# A helical minibinder against a HalX domain-containing protein

The starting design was a 66-residue minibinder that laid its second and third helices against a HalX domain-containing protein from Haladaptatus. All structures and binding outcomes described here were computed, and none was measured.

Target sequence: MFSDTIVPTMARELDEIRMDLDSVADDASPDVAGEIRSIRKGLTNIPDDEETRQTQYRETEDRLSELEHQADRSVAERLHTLQEDIHVLAEDVGY

Starting design: SPRDEELTRRVLEIMEYVIENVPEDSDRYIYRMYLLIKQIKSPLTKRILRRMILALKRFLREKRAQ

Predicted complex (target, then binder):
């Protein structure tokens, strides 16, 4: 709270998102689960460059949004939630 | 704005319920909260509430690990 030098790495949030992606993949159909795991893998090595990082987050949002349309209702709702979580990272005020 | 305030109250009420009950279907409550936040106009308010949801998900994970 008192630090004015907090770097917007969001590593803790990314860990939680990756854990949630794993959980959702376990409940999804094989095709959807494979795509979820591919998305999760892409979140493992987030670039240090802020512009590249923001682009990767937005691409992840797009992939999750598209995948939402391929999933059953319960998985789709959870994918939507994860897309919103990534949106928070993309809107990070670290700018 | 009165609508943003009403939406915020509804989100916080759902959040309080989830904290108190730790429901098995918490993902549906989180989804509903995000749908309400989408209707909020204030960018600052939306950002604060979304970050609170991330913290809530951390809380739920910790509770379920106990």
């Amino acid at each position: 709270m008192f630090s004015d030098t907090i770097v917007p790495t969001m590593a803790r949030e990314l860990d939680e998102i990756r854990m949630d992606l794993d959980s959702v993949a376990d409940d999804a159909s094989p095709d959807v689960a494979g795509e979820i795991r591919s998305i999760r893998k892409g979140l493992t090595n987030i670039p240090d460059d802020e512009e590249t990082r923001q682009t990767q987050y937005r691409e992840t949002e797009d992939r999750l949004s598209e995948l939402e349309h391929q999933a059953d209702r319960s998985v789709a709702e959870r994918l939507h939630t994860l897309q919103e979580d990534i949106h928070v990272l993309a809107e990070d005020v670290g700018y | 704005s009165p609508r943003d305030e009403e939406l915020t109250r509804r989100v916080l009420e759902i959040m309080e319920y989830v904290i108190e009950n730790v429901p098995e279907d918490s993902d549906r409550y989180i989804y509903r909260m995000y749908l309400l936040i989408k209707q909020i106009k204030s960018p600052l308010t939306k950002r604060i509430l979304r970050r609170m949801i991330l913290a809530l998900k951390r809380f739920l994970r910790e509770k379920r690990a106990q």

The site was helical and rich in acidic side chains. On binder helix 2, Asp27, Arg28, Ile30, Tyr31 and Tyr34 lay along the target stretch from Glu77 to Asp85. Helix 3 presented Leu54 amid the basic residues Arg47, Arg50, Arg51, Lys57, Arg58 and Arg61, and spanned the target segments from Arg12 to Asp20 and from Glu84 to Val93. Each mutant was made from the best design so far and compared with it.

## A binder loop and the contacts at target Glu84 and Glu77

The predicted effect of S42D on binding was neutral. Binder Ser42 sat in a loop with no persistent contact to the target, and aspartate made none either, so the added charge probably lay too far away to matter. Serine was retained.

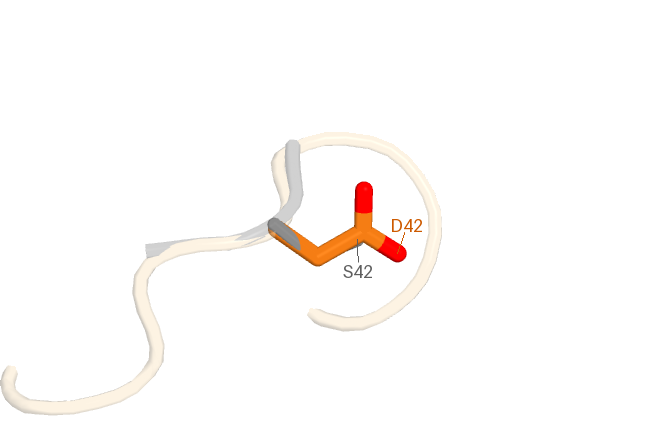
The S42D swap, with the old side chain gray and the new one orange; target residues, blue in the close-ups, were too distant to be drawn here. In every panel, a dashed line is a polar contact in that particular model; some don't hold up in repeat predictions, and the text doesn't count them.

The R50L mutant was predicted to be about as good a binder as the starting design. On helix 3, Arg50 had formed salt bridges with target Glu84 and Glu91 and rested against Val88. Leucine cannot form such bridges, which suggested that they were dispensable, although the mutant could not be placed reliably on the target. The swap was not kept.

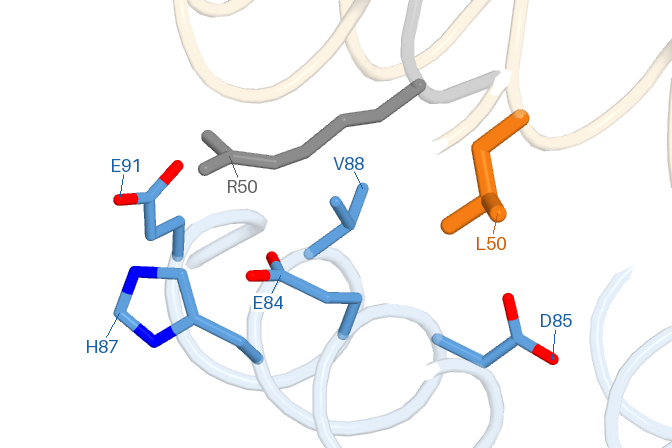
R50L beside target Glu84, Val88 and Glu91.

Predicted binding was improved under R28H. Arg28, on binder helix 2, had paired with target Glu77 but also lay near the like charge of target Arg73. Histidine held Glu77 through a hydrogen bond instead. Being shorter and mostly uncharged, it may have preserved the useful contact while easing the repulsion. This mutant became the best design so far.

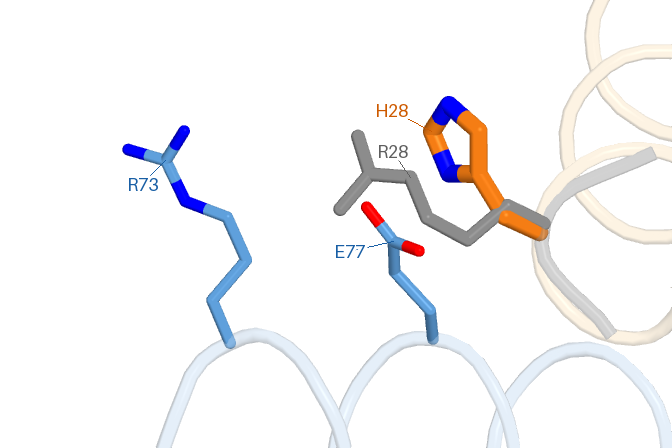
R28H with target Arg73 and Glu77.

## Helix 3 opposite target Arg12 to Asp20

R61W had a negative effect on computed binding. In the His28 design, binder Arg61 lay against target Glu16 and Met19, hydrogen-bonded to the Glu16 backbone and formed a salt bridge with Asp20. The tryptophan mutant had no dependable modelled position, but the missing positive charge was a plausible cause. Arg61 stayed.

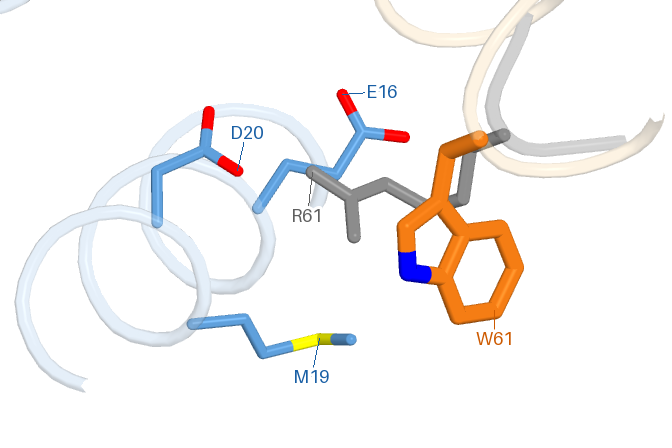
R61W with target Glu16, Met19 and Asp20.

The R58K mutant was a worse predicted binder than the best design so far and was set aside. Binder Arg58 had formed salt bridges with target Glu13 and Glu16 while leaning on Glu16 and the like-charged Arg12. Lysine's contacts were uncertain. Because the charge was conserved, the result hinted that arginine's reach or its broad guanidinium group mattered here.

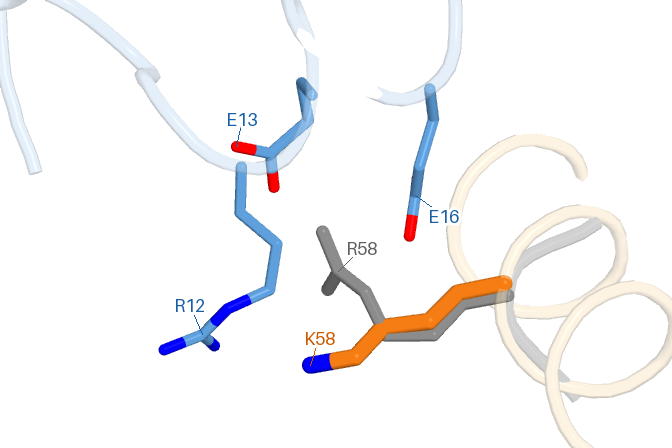
R58K laid onto the earlier design's pose, with target Arg12, Glu13 and Glu16.

Modelled binding was impaired under R61Y, and arginine again remained. Tyrosine can donate a hydrogen bond, but it cannot replace the ion pair with target Asp20, and the mutant's placement was unresolved. Together with the tryptophan result, this suggested that an aromatic surface near target Met19 was a poor exchange for a flexible cation.

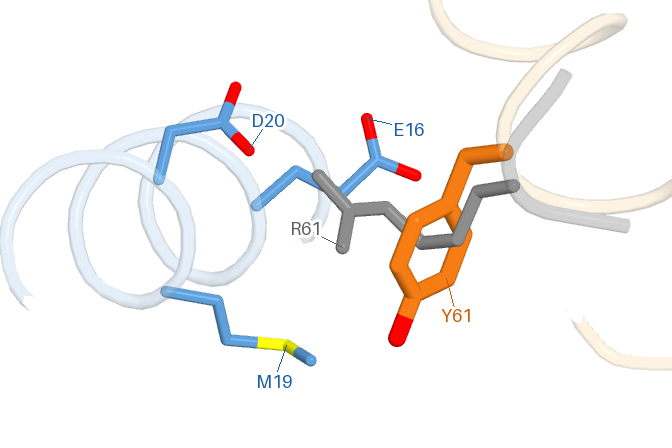
R61Y with target Glu16, Met19 and Asp20.

## Helix 2 beside target Glu77 and His80

The computed effect of Y31F on binding was negative. Binder Tyr31 had nestled against target Glu77 and His80, and the swap removed just its hydroxyl. The contacts did not explain the loss, since that hydroxyl had no identified hydrogen bond to the target and the mutant gave no trustworthy arrangement. Tyrosine was kept.

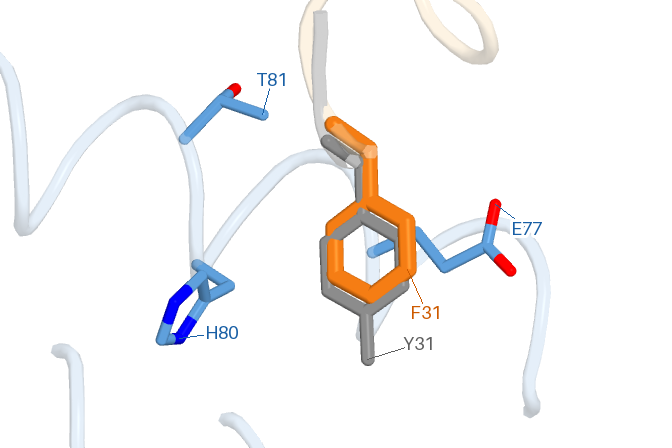
Y31F with target Glu77, His80 and Thr81.

The H28W mutant was expected to bind less well than the best design so far and was dropped. Binder His28 had hydrogen-bonded to target Glu77. Tryptophan also carries a ring donor, but its bulk may have prevented the same geometry; the model was too uncertain to tell.

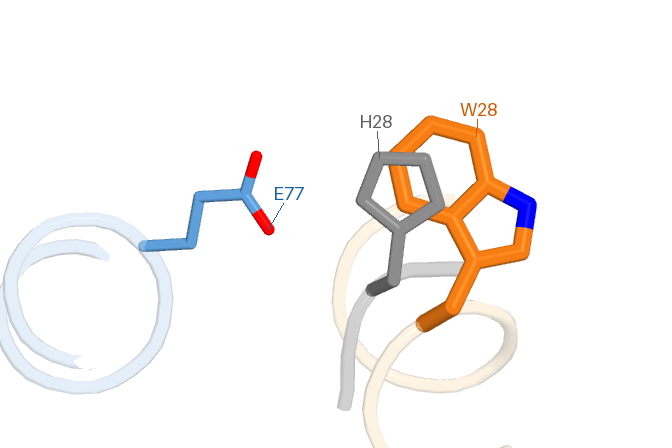
H28W with target Glu77.

## Helix 3 and the target's aspartates

Under R51N, predicted binding was impaired. In the best design so far, binder Arg51 formed a salt bridge with target Asp92. No clear binding mode emerged for the mutant, but the short, neutral asparagine presumably offered neither the reach nor the charge for that pairing. Arg51 was retained.

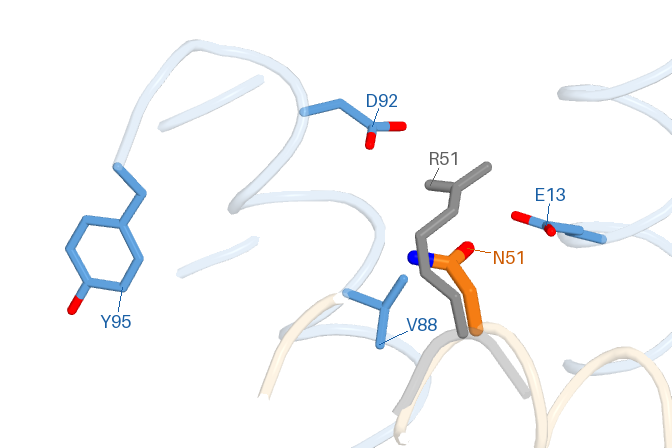
R51N with target Glu13, Val88, Asp92 and Tyr95.

The effect of K57N on predicted binding was strongly negative, and lysine stayed. Binder Lys57 had formed salt bridges with target Asp20 and Asp85, linking the two segments of the site. Although the mutant could not be positioned with confidence, removing a cation from between neighbouring carboxylates would plausibly carry a large cost.

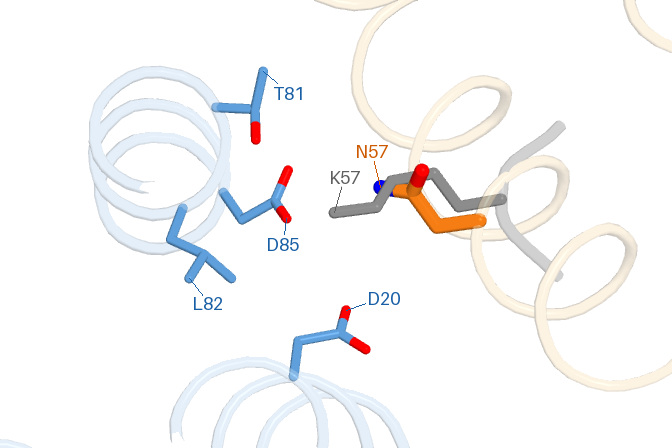
K57N with target Asp20, Thr81, Leu82 and Asp85.

## Binder positions 28 and 31

The H28I mutant was modelled as a worse binder than the best design so far and was not kept. Its placement was doubtful, but an isoleucine side chain cannot hydrogen-bond to target Glu77 as histidine had. With arginine and tryptophan also falling below histidine, the position appeared to suit a compact, polar residue.

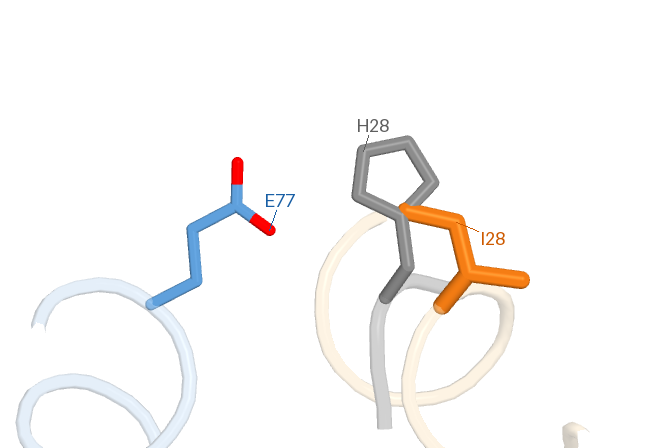
H28I with target Glu77.

Computed binding was severely impaired under Y31N, so tyrosine remained. The swap removed the ring that had rested on target Glu77 and His80, and left no reliable picture of new contacts. The loss was greater than with phenylalanine, suggesting that the ring supplied useful packing and that a small polar group could not stand in for it.

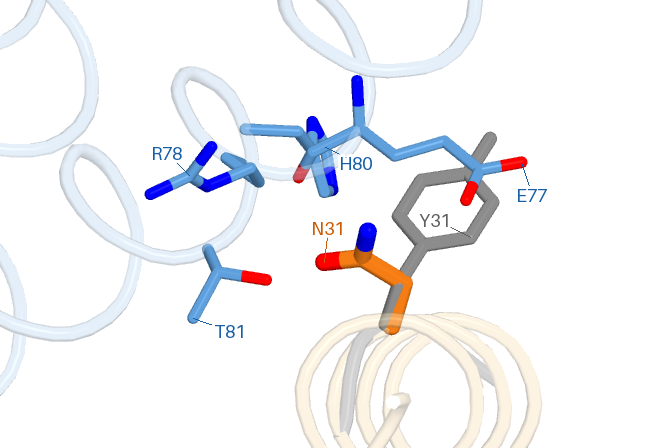
Y31N laid onto the earlier design's pose, with target Glu77, Arg78, His80 and Thr81.

## The flank of helix 3

A55N had a positive effect on predicted binding. Neither alanine nor asparagine at binder position 55 touched the target consistently. Elsewhere, however, binder Arg47 gained a salt bridge with target Asp92, and binder Arg51 gained one with target Glu13. The swap may have subtly altered how the helix sat, though the contacts did not show how. It was carried forward with R28H.

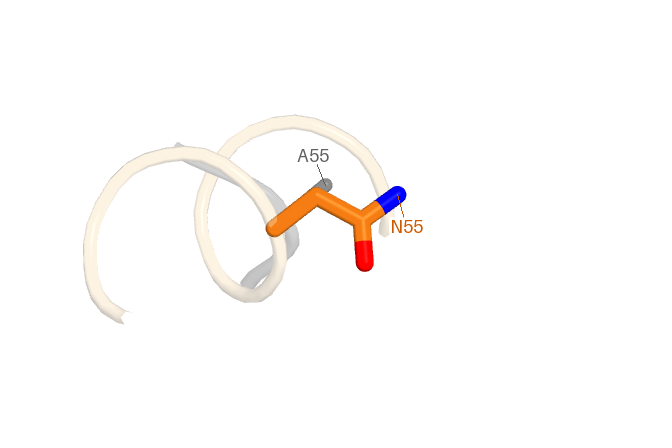
A55N, with no target residue near enough to be drawn.

## Helix 2 over target Thr81, Glu84 and Asp85

The I30R mutant was predicted to be a far better binder than the best design so far. Binder Ile30 had lain against target Thr81, whereas arginine reached Asp85 and formed a salt bridge. Packing also appeared between binder Tyr31 and target Thr81, and between binder Leu54 and target Leu89. The long cation probably made use of a charge that isoleucine could not engage. I30R joined R28H and A55N.

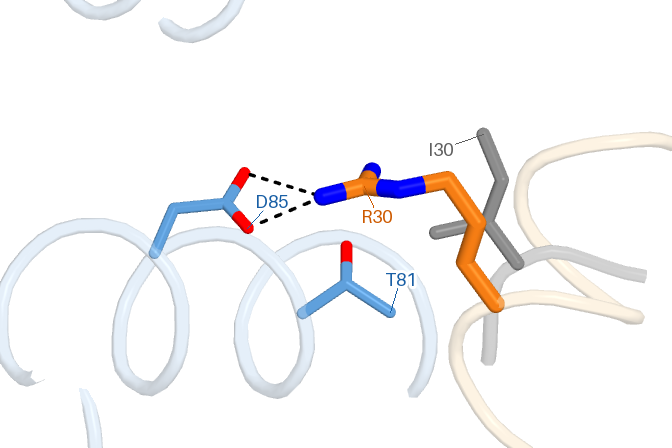
I30R with target Thr81 and Asp85.

Modelled binding improved under Y34F. Binder Tyr34 had covered target Thr81 and Glu84 and hydrogen-bonded to Asp85; phenylalanine kept the packing without the bond. Binder Arg30 now also rested on Thr81, while the newly gained contacts of binder Tyr31 and Leu54 disappeared. With Arg30 already engaging Asp85, the hydroxyl may have been redundant or in the way, although this swap was never tested without Arg30. The mutant became the best design so far.

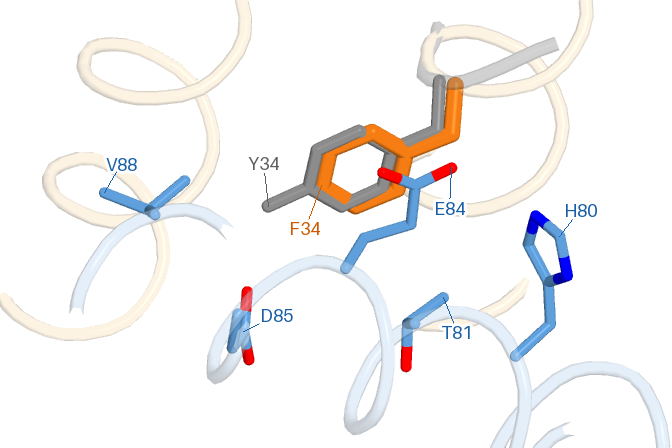
Y34F with target Thr81, Glu84 and Asp85.

The computed effect of R30Q on binding was strongly negative. Glutamine lost the salt bridge to target Asp85 and merely grazed Thr81, and new packing of binder Leu54 against target Glu13 did not compensate. Since both a hydrophobic and a neutral polar residue fell well short of arginine, charge combined with reach seemed to be the requirement. Arg30 was kept.

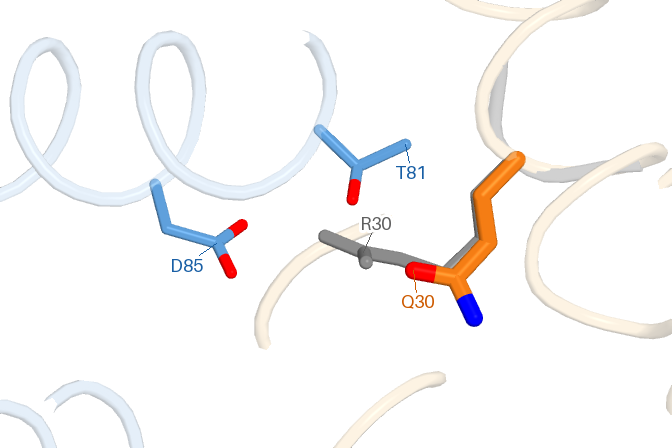
R30Q with target Thr81 and Asp85.

The F34A mutant was a far worse predicted binder than the best design so far. Where the ring had pressed against target Thr81 and Glu84, alanine only brushed His80 and Glu84. Binder Arg47 gained packing against target Glu91, apparently too little to offset the lost surface. Position 34 thus seemed to need its ring even though it could spare the hydroxyl, and Phe34 stayed.

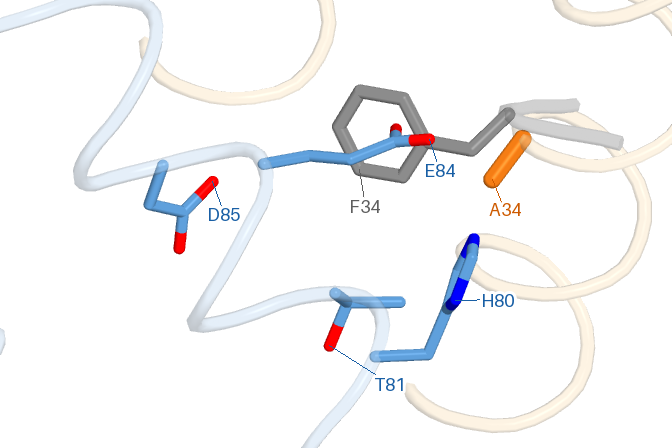
F34A with target His80, Thr81, Glu84 and Asp85.

## The whole interface

The best design overall carried R28H, I30R, Y34F and A55N. It was predicted to bind far better than the starting design, and its interface was modelled with confidence.

Final design: SPRDEELTRRVLEIMEYVIENVPEDSDHYRYRMFLLIKQIKSPLTKRILRRMILNLKRFLREKRAQ

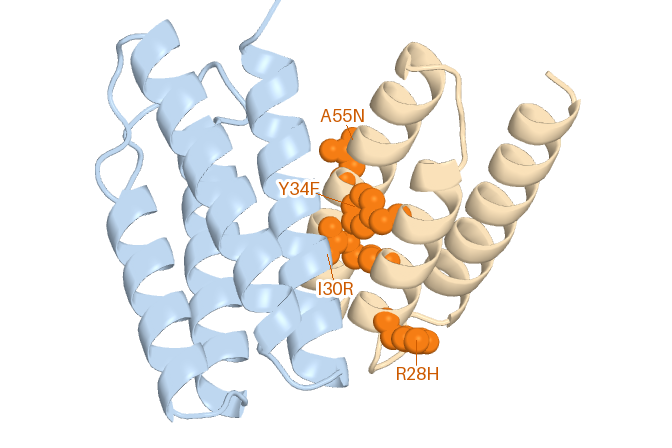
The final complex, with the target pale blue, the binder pale orange and the side chains changed by R28H, I30R, Y34F and A55N as orange spheres.

Against this target, the predictions favored long, positive side chains placed within reach of particular carboxylates. The clearest cases were binder Arg30, paired with target Asp85, and binder Lys57, between target Asp20 and Asp85. Arginine was also preferred at binder positions 51, 58 and 61, which in the final complex together engaged target Glu13, Glu16, Asp20 and Asp92. Not every salt bridge counted equally, since binder Arg50 could give way to leucine with little predicted change.

On helix 2, the predictions favored aromatic packing, with binder Tyr31 against target Glu77 and His80 and, in the presence of Arg30, binder Phe34 against target Thr81 and Glu84. Binder position 28 did best with a compact hydrogen-bonding partner for target Glu77, and binder Asn55 on helix 3 seemed to help indirectly. Binder Asp27 paired with target Arg78, and binder Leu54 rested on target Asp85 and Val88, but neither was varied. The changes to avoid, by these predictions, were neutral side chains at binder positions 30, 51, 57 and 61, lysine at 58, hydrophobic residues at 28, loss of the hydroxyl at 31, and small residues in place of the rings at 31 and 34.